# Designing a minibinder for a MarR family regulator

The target is a DNA-binding MarR family transcriptional regulator from Leucobacter.

Target sequence: MTEPQTHQPTPEHGALALDLVRSAARFTRSSSRIPGVTYSSIAWRVLADLERDGASRITELAQTQRVTQPTMTTLVQRLEGEGWVVRAPDARDGRATLVSVTDAGVSALAAYREGAAALVTPVLTRLSDADRAVLARAAELMLHIADEV

Starting binder: GPEEDRARYNAAAMDFNKKATDIMARINKARREGGEENERLIRRLTKEQGAVEADFWRKEDEFYDKVDEYLQQ

A model of the two together, with the target as the first chain:
């Protein structure tokens, strides 16, 4: 019985990883530049995190988005003013504040994602069928990699 | 350095949100009130909105260009 073959990184794997990180970041920035949208990507990532993870403390949101707690508090106040989130005291720690996304916030996030897709779709339509198939497979692999890191 | 660059980017993003929200509120108010003067105001505010967006997108590109430089070091 042989041992499983080890997987060792090569310089080519590192170069690919860097290219993926850079291209994905650029793709996300370009696709999110929807004319007339009033919030930057930080807000949409906060709503997405709340939808995925449930109620979260402001300190946790600030750490995840790499912003200061006062900055996150300001953003949360604005999102609350839109009706997209609600704040409540944490029952386990009365000094902490929990933030939850509302149905309106989930709907706003969905509309934002639809607007971003609308920017990308005309470009996808001009690609070949082969290139679209490559992108579809790449999207599957990128999600898989994201789950493992 | 990288921490200072990110802080500057985060500040620009918050500034963008404040300006863009204010402009949109003023556009919506002008639409509700209507009339020729408010139509002219909407056209001016729409140009201002585009300029605010372009300014933020430029700052965003500048920040991510620096991130790319740091990754190559």
């Amino acid at each position: 019985m042989t041992e499983p073959q080890t997987h060792q990184p090569t310089p080519e794997h590192g170069a690919l990883a860097l290219d993926l990180v850079r291209s994905a970041a650029r793709f996300t920035r370009s696709s999110s530049r929807i004319p007339g949208v009033t919030y930057s990507s930080i807000a949409w990532r906060v709503l997405a995190d709340l939808e995925r993870d449930g109620a979260s403390r402001i300190t946790e949101l600030a750490q995840t988005q790499r912003v200061t707690q006062p900055t996150m508090t300001t953003l949360v106040q604005r999102l609350e003013g839109e009706g997209w989130v609600v704040r409540a005291p944490d029952a386990r720690d009365g000094r902490a504040t929990l933030v939850s996304v509302t149905d309106a916030g989930v709907s706003a996030l969905a509309a934002y994602r639809e607007g971003a897709a609308a920017l990308v779709t005309p470009v996808l339509t001009r690609l070949s069928d082969a290139d679209r198939a490559v992108l579809a497979r790449a999207a599957e692999l990128m999600l898989h990699i994201a789950d493992e890191v | 350095g990288p921490e200072e660059d990110r802080a500057r980017y985060n500040a620009a993003a918050m500034d963008f949100n404040k300006k863009a929200t204010d402009i949109m509120a003023r556009i919506n108010k002008a639409r509700r009130e209507g009339g020729e003067e408010n139509e002219r105001l909407i056209r001016r505010l729409t140009k201002e909105q585009g300029a605010v967006e372009a300014d933020f997108w430029r700052k965003e590109d500048e920040f991510y260009d620096k991130v790319d430089e740091y990754l190559q070091q």

All structures and binding effects here are computed predictions, so experiments might show something different.

## The first helix and target Arg78

Q: Is M14T worth making in the binder?

A: Probably not; binding is predicted to fall. Binder Met14 rests against target Thr71 and Leu75, and the shorter threonine may not reach them. The variant cannot be placed reliably, so the starting design remains the reference, the best design so far.

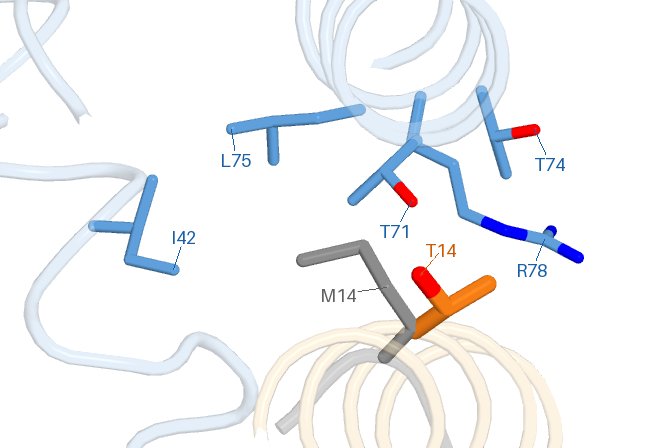
M14T near target Thr71, Leu75 and Arg78, with the old side chain gray, the new one orange and target residues blue. Each close-up shows one of several predicted models, with close polar atoms joined by dashes; the discussion ignores those that don't recur across predictions.

Q: What affinity change is expected from N17A, E53F and Y64W together?

A: A large decrease. Binder Asn17 hydrogen-bonds to target Arg78 and the Thr38 backbone, Glu53 to the target's Gly36 backbone, and Tyr64 lies against target Arg29. Alanine and phenylalanine side chains cannot form those bonds, but the modelled pose is uncertain and no single mutation can be blamed.

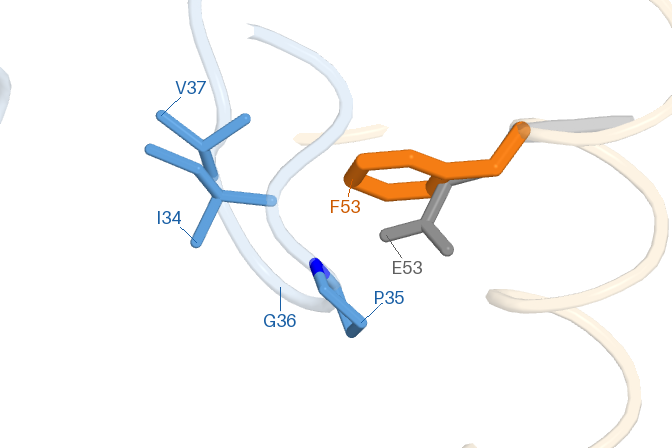
E53F overlaid on the reference pose, beside target Pro35, Gly36 and Val37.

Q: Does N17E bind worse than the reference?

A: No, it is predicted to bind far better, and becomes the reference. Binder Glu17 gives up the bond to target Thr38, but hydrogen-bonds to the backbone and side chain of Ser40 and forms a salt bridge with Arg78. Its negative charge plausibly suits these donors. Binder Thr21 also gains a hydrogen bond to target Arg78.

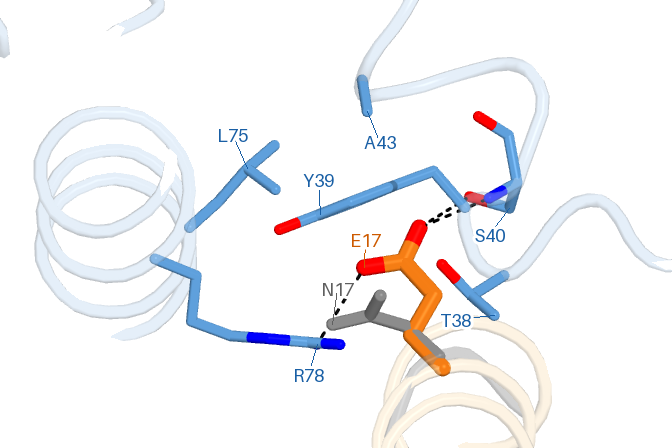
N17E with target Thr38, Tyr39, Ser40 and Arg78.

Q: Is combining R6K, A13R and E17I worthwhile?

A: Probably not; predicted binding drops steeply, with no dependable pose. Isoleucine cannot keep binder Glu17's polar bonds to target Ser40 and Arg78. The other mutations may contribute, since binder Arg6 leans on target Arg66 and the small Ala13 grazes target Ser40 and Ile42.

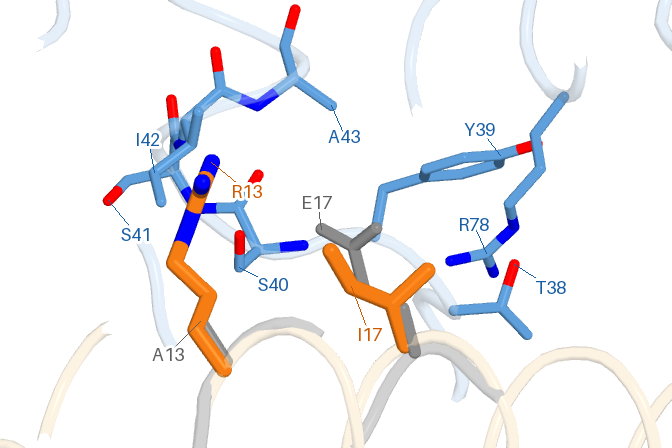
E17I and A13R overlaid on the reference pose, near target Ser40, Ile42 and Arg78.

Q: How is K18E expected to change affinity?

A: Hardly at all, and it is not kept. A negative charge near target Arg78 looks attractive, but binder residue 18 only brushes that arginine, whether as lysine or glutamate.

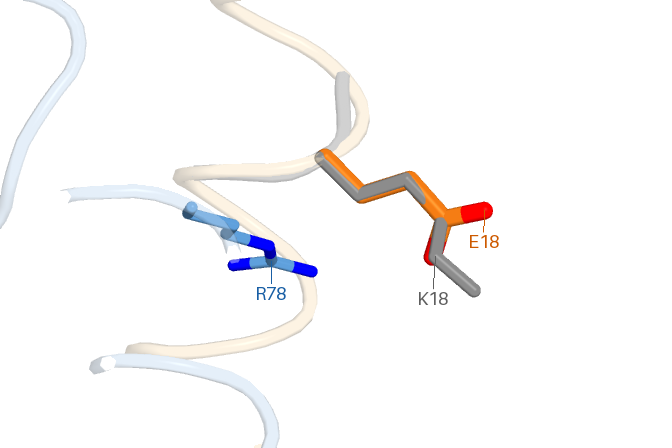
K18E beside target Arg78.

## The binder's C-terminus and the target loop

Q: Is Q72R a weaker binder than the reference?

A: No, predicted binding is equivalent, and the reference stands. Binder Gln72, at the end of the second helix, touches target Arg22. Arginine puts like charges close together, apparently at little cost.

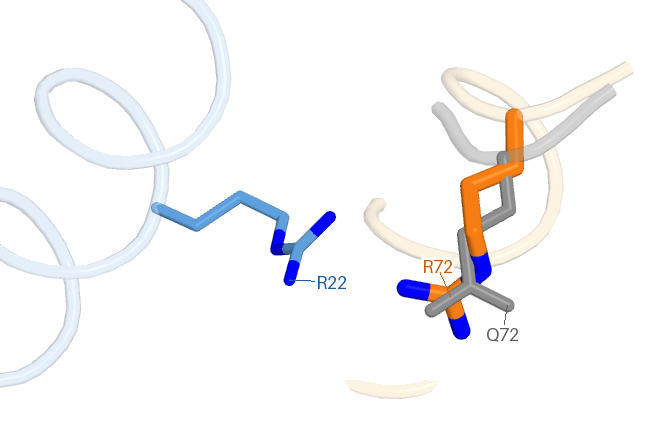
Q72R beside target Arg22.

Q: Is it worth making E17N, Y70R and Q72R together?

A: Probably, yes. A large gain is predicted, and all three enter the reference. The restored binder Asn17 keeps contact with target Tyr39 and the Ser40 backbone but loses the Arg78 salt bridge. Binder Arg70 makes no lasting contact, and Arg72 sits near target Arg22.

Elsewhere, binder Met14 gains packing against target Ile42 and Leu75, and Phe16 against target Val37. That may help, but the mutated residues' own contacts do not explain the gain.

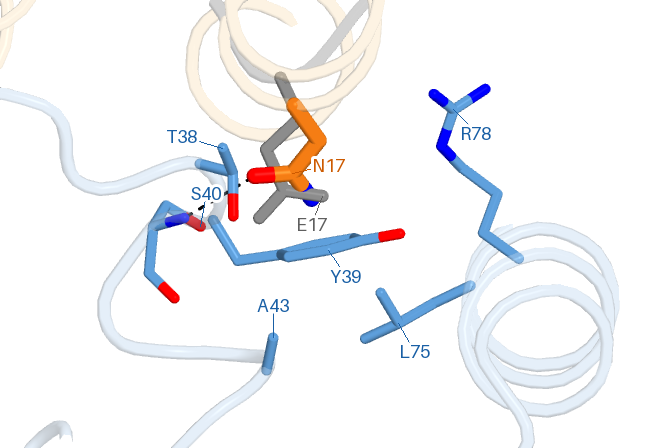
E17N with target Tyr39, Ser40 and Arg78.

Q: What is the expected effect of F16H on affinity?

A: A large decrease. Binder Phe16 lies across target Val37, Tyr39 and Ser40, whereas histidine only skims Thr38. Binder Met14 and Thr21 lose packing too, suggesting that the larger, less polar ring helps seat the first helix on this loop.

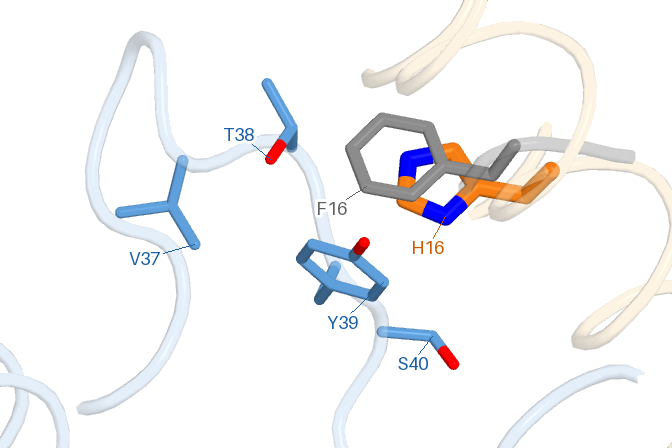
F16H against the target stretch from Val37 to Ser40.

Q: Does E60A weaken binding?

A: Yes, the prediction is far worse, with no trustworthy pose. Binder Glu60 contacts target Arg29 and forms a salt bridge with Arg33. Alanine has neither the reach nor the charge, which probably accounts for the loss.

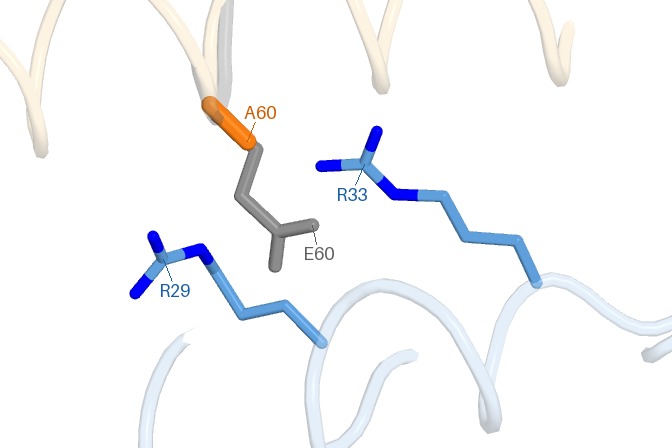
E60A overlaid on the reference pose, with target Arg29 and Arg33.

Q: Would F16L, M24S and L71W pay off?

A: Probably not; binding is predicted to fall sharply. In the reference, binder Phe16 and Met24 cover the target loop from Gly36 to Ser40, and Leu71 meets target Arg22. Smaller side chains may leave the loop poorly packed, though the uncertain pose leaves the cause open.

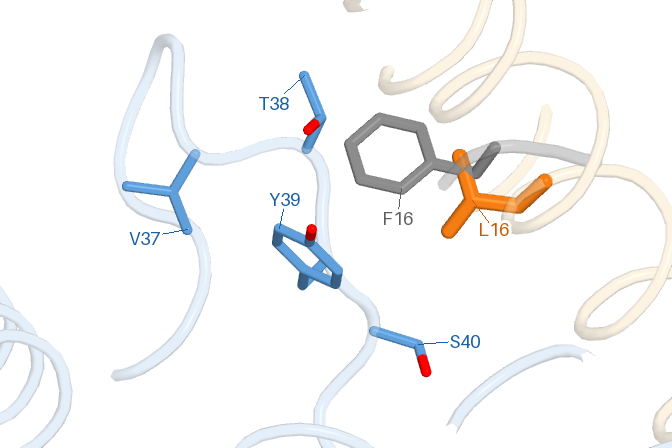
F16L near target Val37, Tyr39 and Ser40.

## Along the first helix, from target Arg66 to the loop

Q: What should R6E do to affinity?

A: A large decrease is predicted, even though binder Glu6 replaces a like-charge pairing with a salt bridge to target Arg66. Farther along, binder Phe16 loses target Val37, and Thr21 loses target Thr38 and Tyr39. The new attraction may shift the helix away from a better fit.

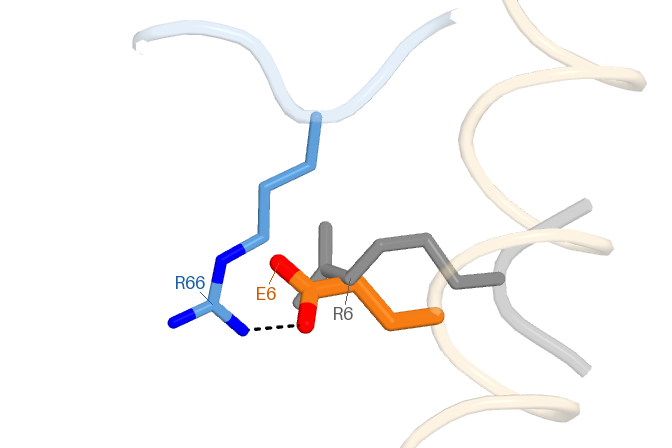
R6E beside target Arg66.

Q: Is the variant with R6I, N10I and T21A worse than the reference?

A: Yes, predicted binding is much weaker, and its placement is unclear. Binder Arg6 touches target Arg66, Asn10 hydrogen-bonds to that residue's backbone, and Thr21 bonds to target Arg78. Nonpolar side chains cannot supply those bonds, a possible reason for the drop.

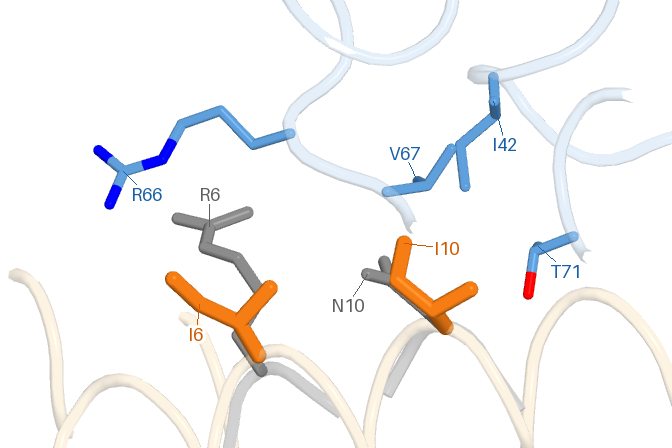
N10I and R6I near target Arg66 and Val67.

Q: Are N17S, T21N and E53Q worth adopting?

A: Probably not; a large loss is predicted. Binder residues 17 and 21 let go of the target's Thr38 to Ser40 stretch and merely graze Arg78. Binder residue 53 moves its hydrogen bond from the backbone of target Gly36 to that of Val37. Staying polar seems insufficient without a matching shape.

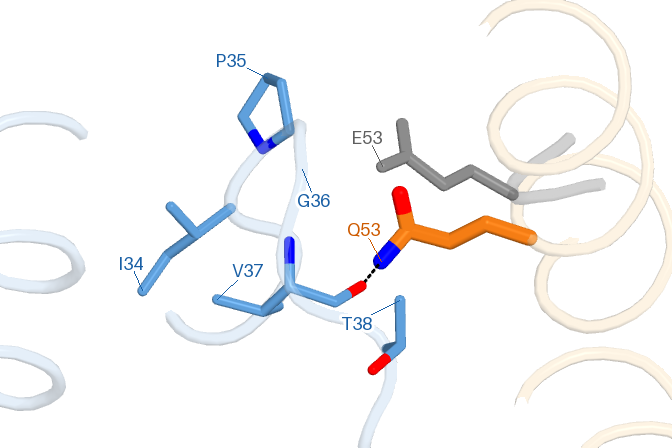
E53Q near target Gly36, Val37 and Thr38.

## The second helix and the target's arginines

Q: What affinity change is expected with F56Q, D68M and R72H?

A: A steep decline, with no reliable pose. Binder Phe56 presses on target Ser40, Asp68 lightly touches target Arg22 and Arg29, and Arg72 lies near target Arg22. Losing the aromatic packing could matter, but its effect is not isolated.

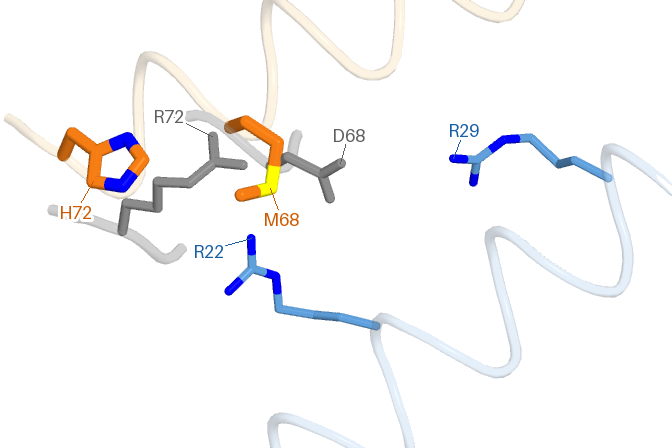
D68M and R72H overlaid on the reference pose, with target Arg22 and Arg29.

Q: Do M14F, Q49G and R72E make a poorer binder?

A: Yes, a far poorer one is predicted, and its position is unresolved. A rigid ring may fit badly where flexible binder Met14 meets target Ile42, Thr71 and Leu75. Glycine removes the binder Gln49 side chain, which touches target Gly36, and can destabilize helices. Any attraction between binder Glu72 and target Arg22 evidently fails to compensate.

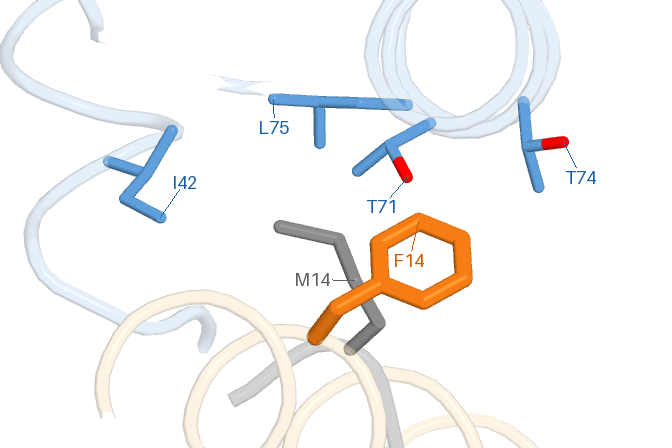
M14F among target Ile42, Thr71, Thr74 and Leu75.

Q: Is the combination of K18Y, W57F and Y64W worth having?

A: Probably not; modelled binding is far weaker. Binder residues 18 and 64 still meet target Arg78 and Arg29, respectively, while residue 57 keeps target Arg33 but loses Val37. Binder Asp61 even gains a salt bridge to target Arg29, so the contacts hardly explain so large a drop.

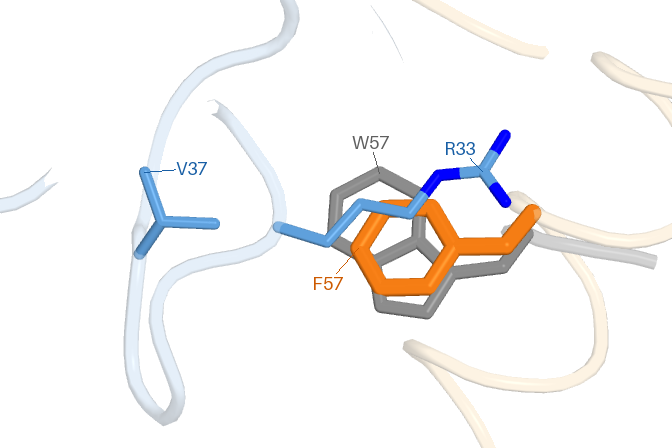
W57F with target Arg33 and Val37.

## Around target Gly36 and Thr38

Q: How are K18W, M24D and E53R expected to affect affinity?

A: They are predicted to lower it. Binder Trp18 stays on target Arg78, and Arg53 packs against target Gly36 and Val37 and bonds to their backbones. However, binder residue 24 loses target Gly36, and Trp57 loses target Val37. The lost nonpolar packing may outweigh the new contacts.

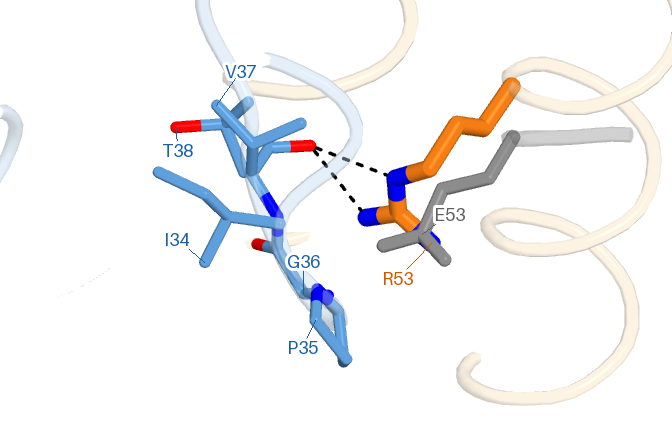
E53R near target Gly36 and Val37.

Q: Does T21A alone bind worse than the reference?

A: Yes, far worse in the prediction. Binder Thr21 nestles against target Thr38 and Tyr39 and hydrogen-bonds to Arg78, while alanine makes only glancing contact. Binder Met14, Phe16 and Met24 also lose packing, so threonine probably steadies the surrounding interface.

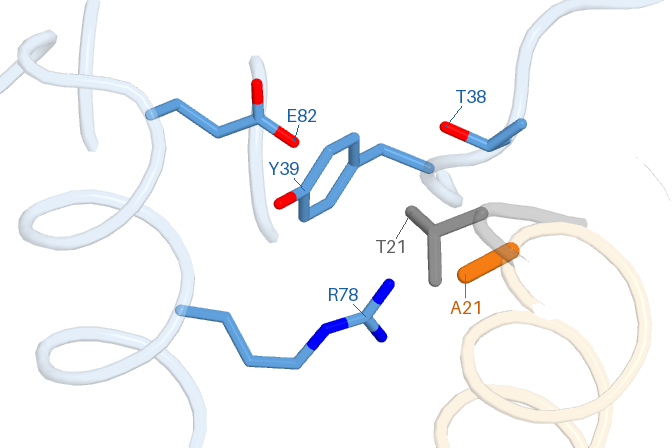
T21A with target Thr38, Tyr39 and Arg78.

## The interface as a whole

The best design comes from the E17N, Y70R and Q72R variant and is predicted to bind far better than the start. Because position 17 returns to asparagine, it differs from the start only by Y70R and Q72R, whose contacts leave the gain unexplained.

Final binder: GPEEDRARYNAAAMDFNKKATDIMARINKARREGGEENERLIRRLTKEQGAVEADFWRKEDEFYDKVDERLRQ

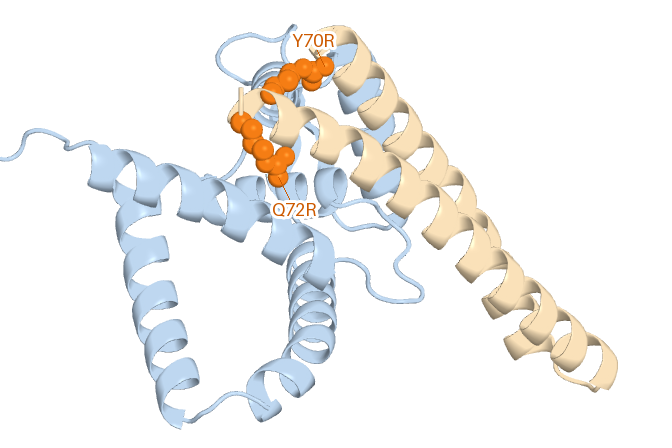
The final complex, with the target pale blue, the binder pale orange and side chains that differ from the start as orange spheres.

The predictions favor a binder that closely covers the target loop from Gly36 to Ser40. On the first helix, that means phenylalanine at 16, threonine at 21, and asparagine or glutamate at 17 to bond with the target's Ser40 backbone. They also favor flexible methionine at 14 against target Ile42, Thr71 and Leu75, and, on the second helix, glutamate at 60 facing target Arg29 and Arg33. Support for binder Asn10, Met24, Phe56, Trp57 and the Arg70 and Arg72 pair is less direct, coming from combined mutations.

The predictions argue against shrinking binder residues 14, 21 or 60, or putting the more polar histidine at 16. They also discourage choosing a side chain for charge alone: near target arginines, glutamate at binder position 18 adds nothing to predicted binding, and at position 6 it costs a great deal.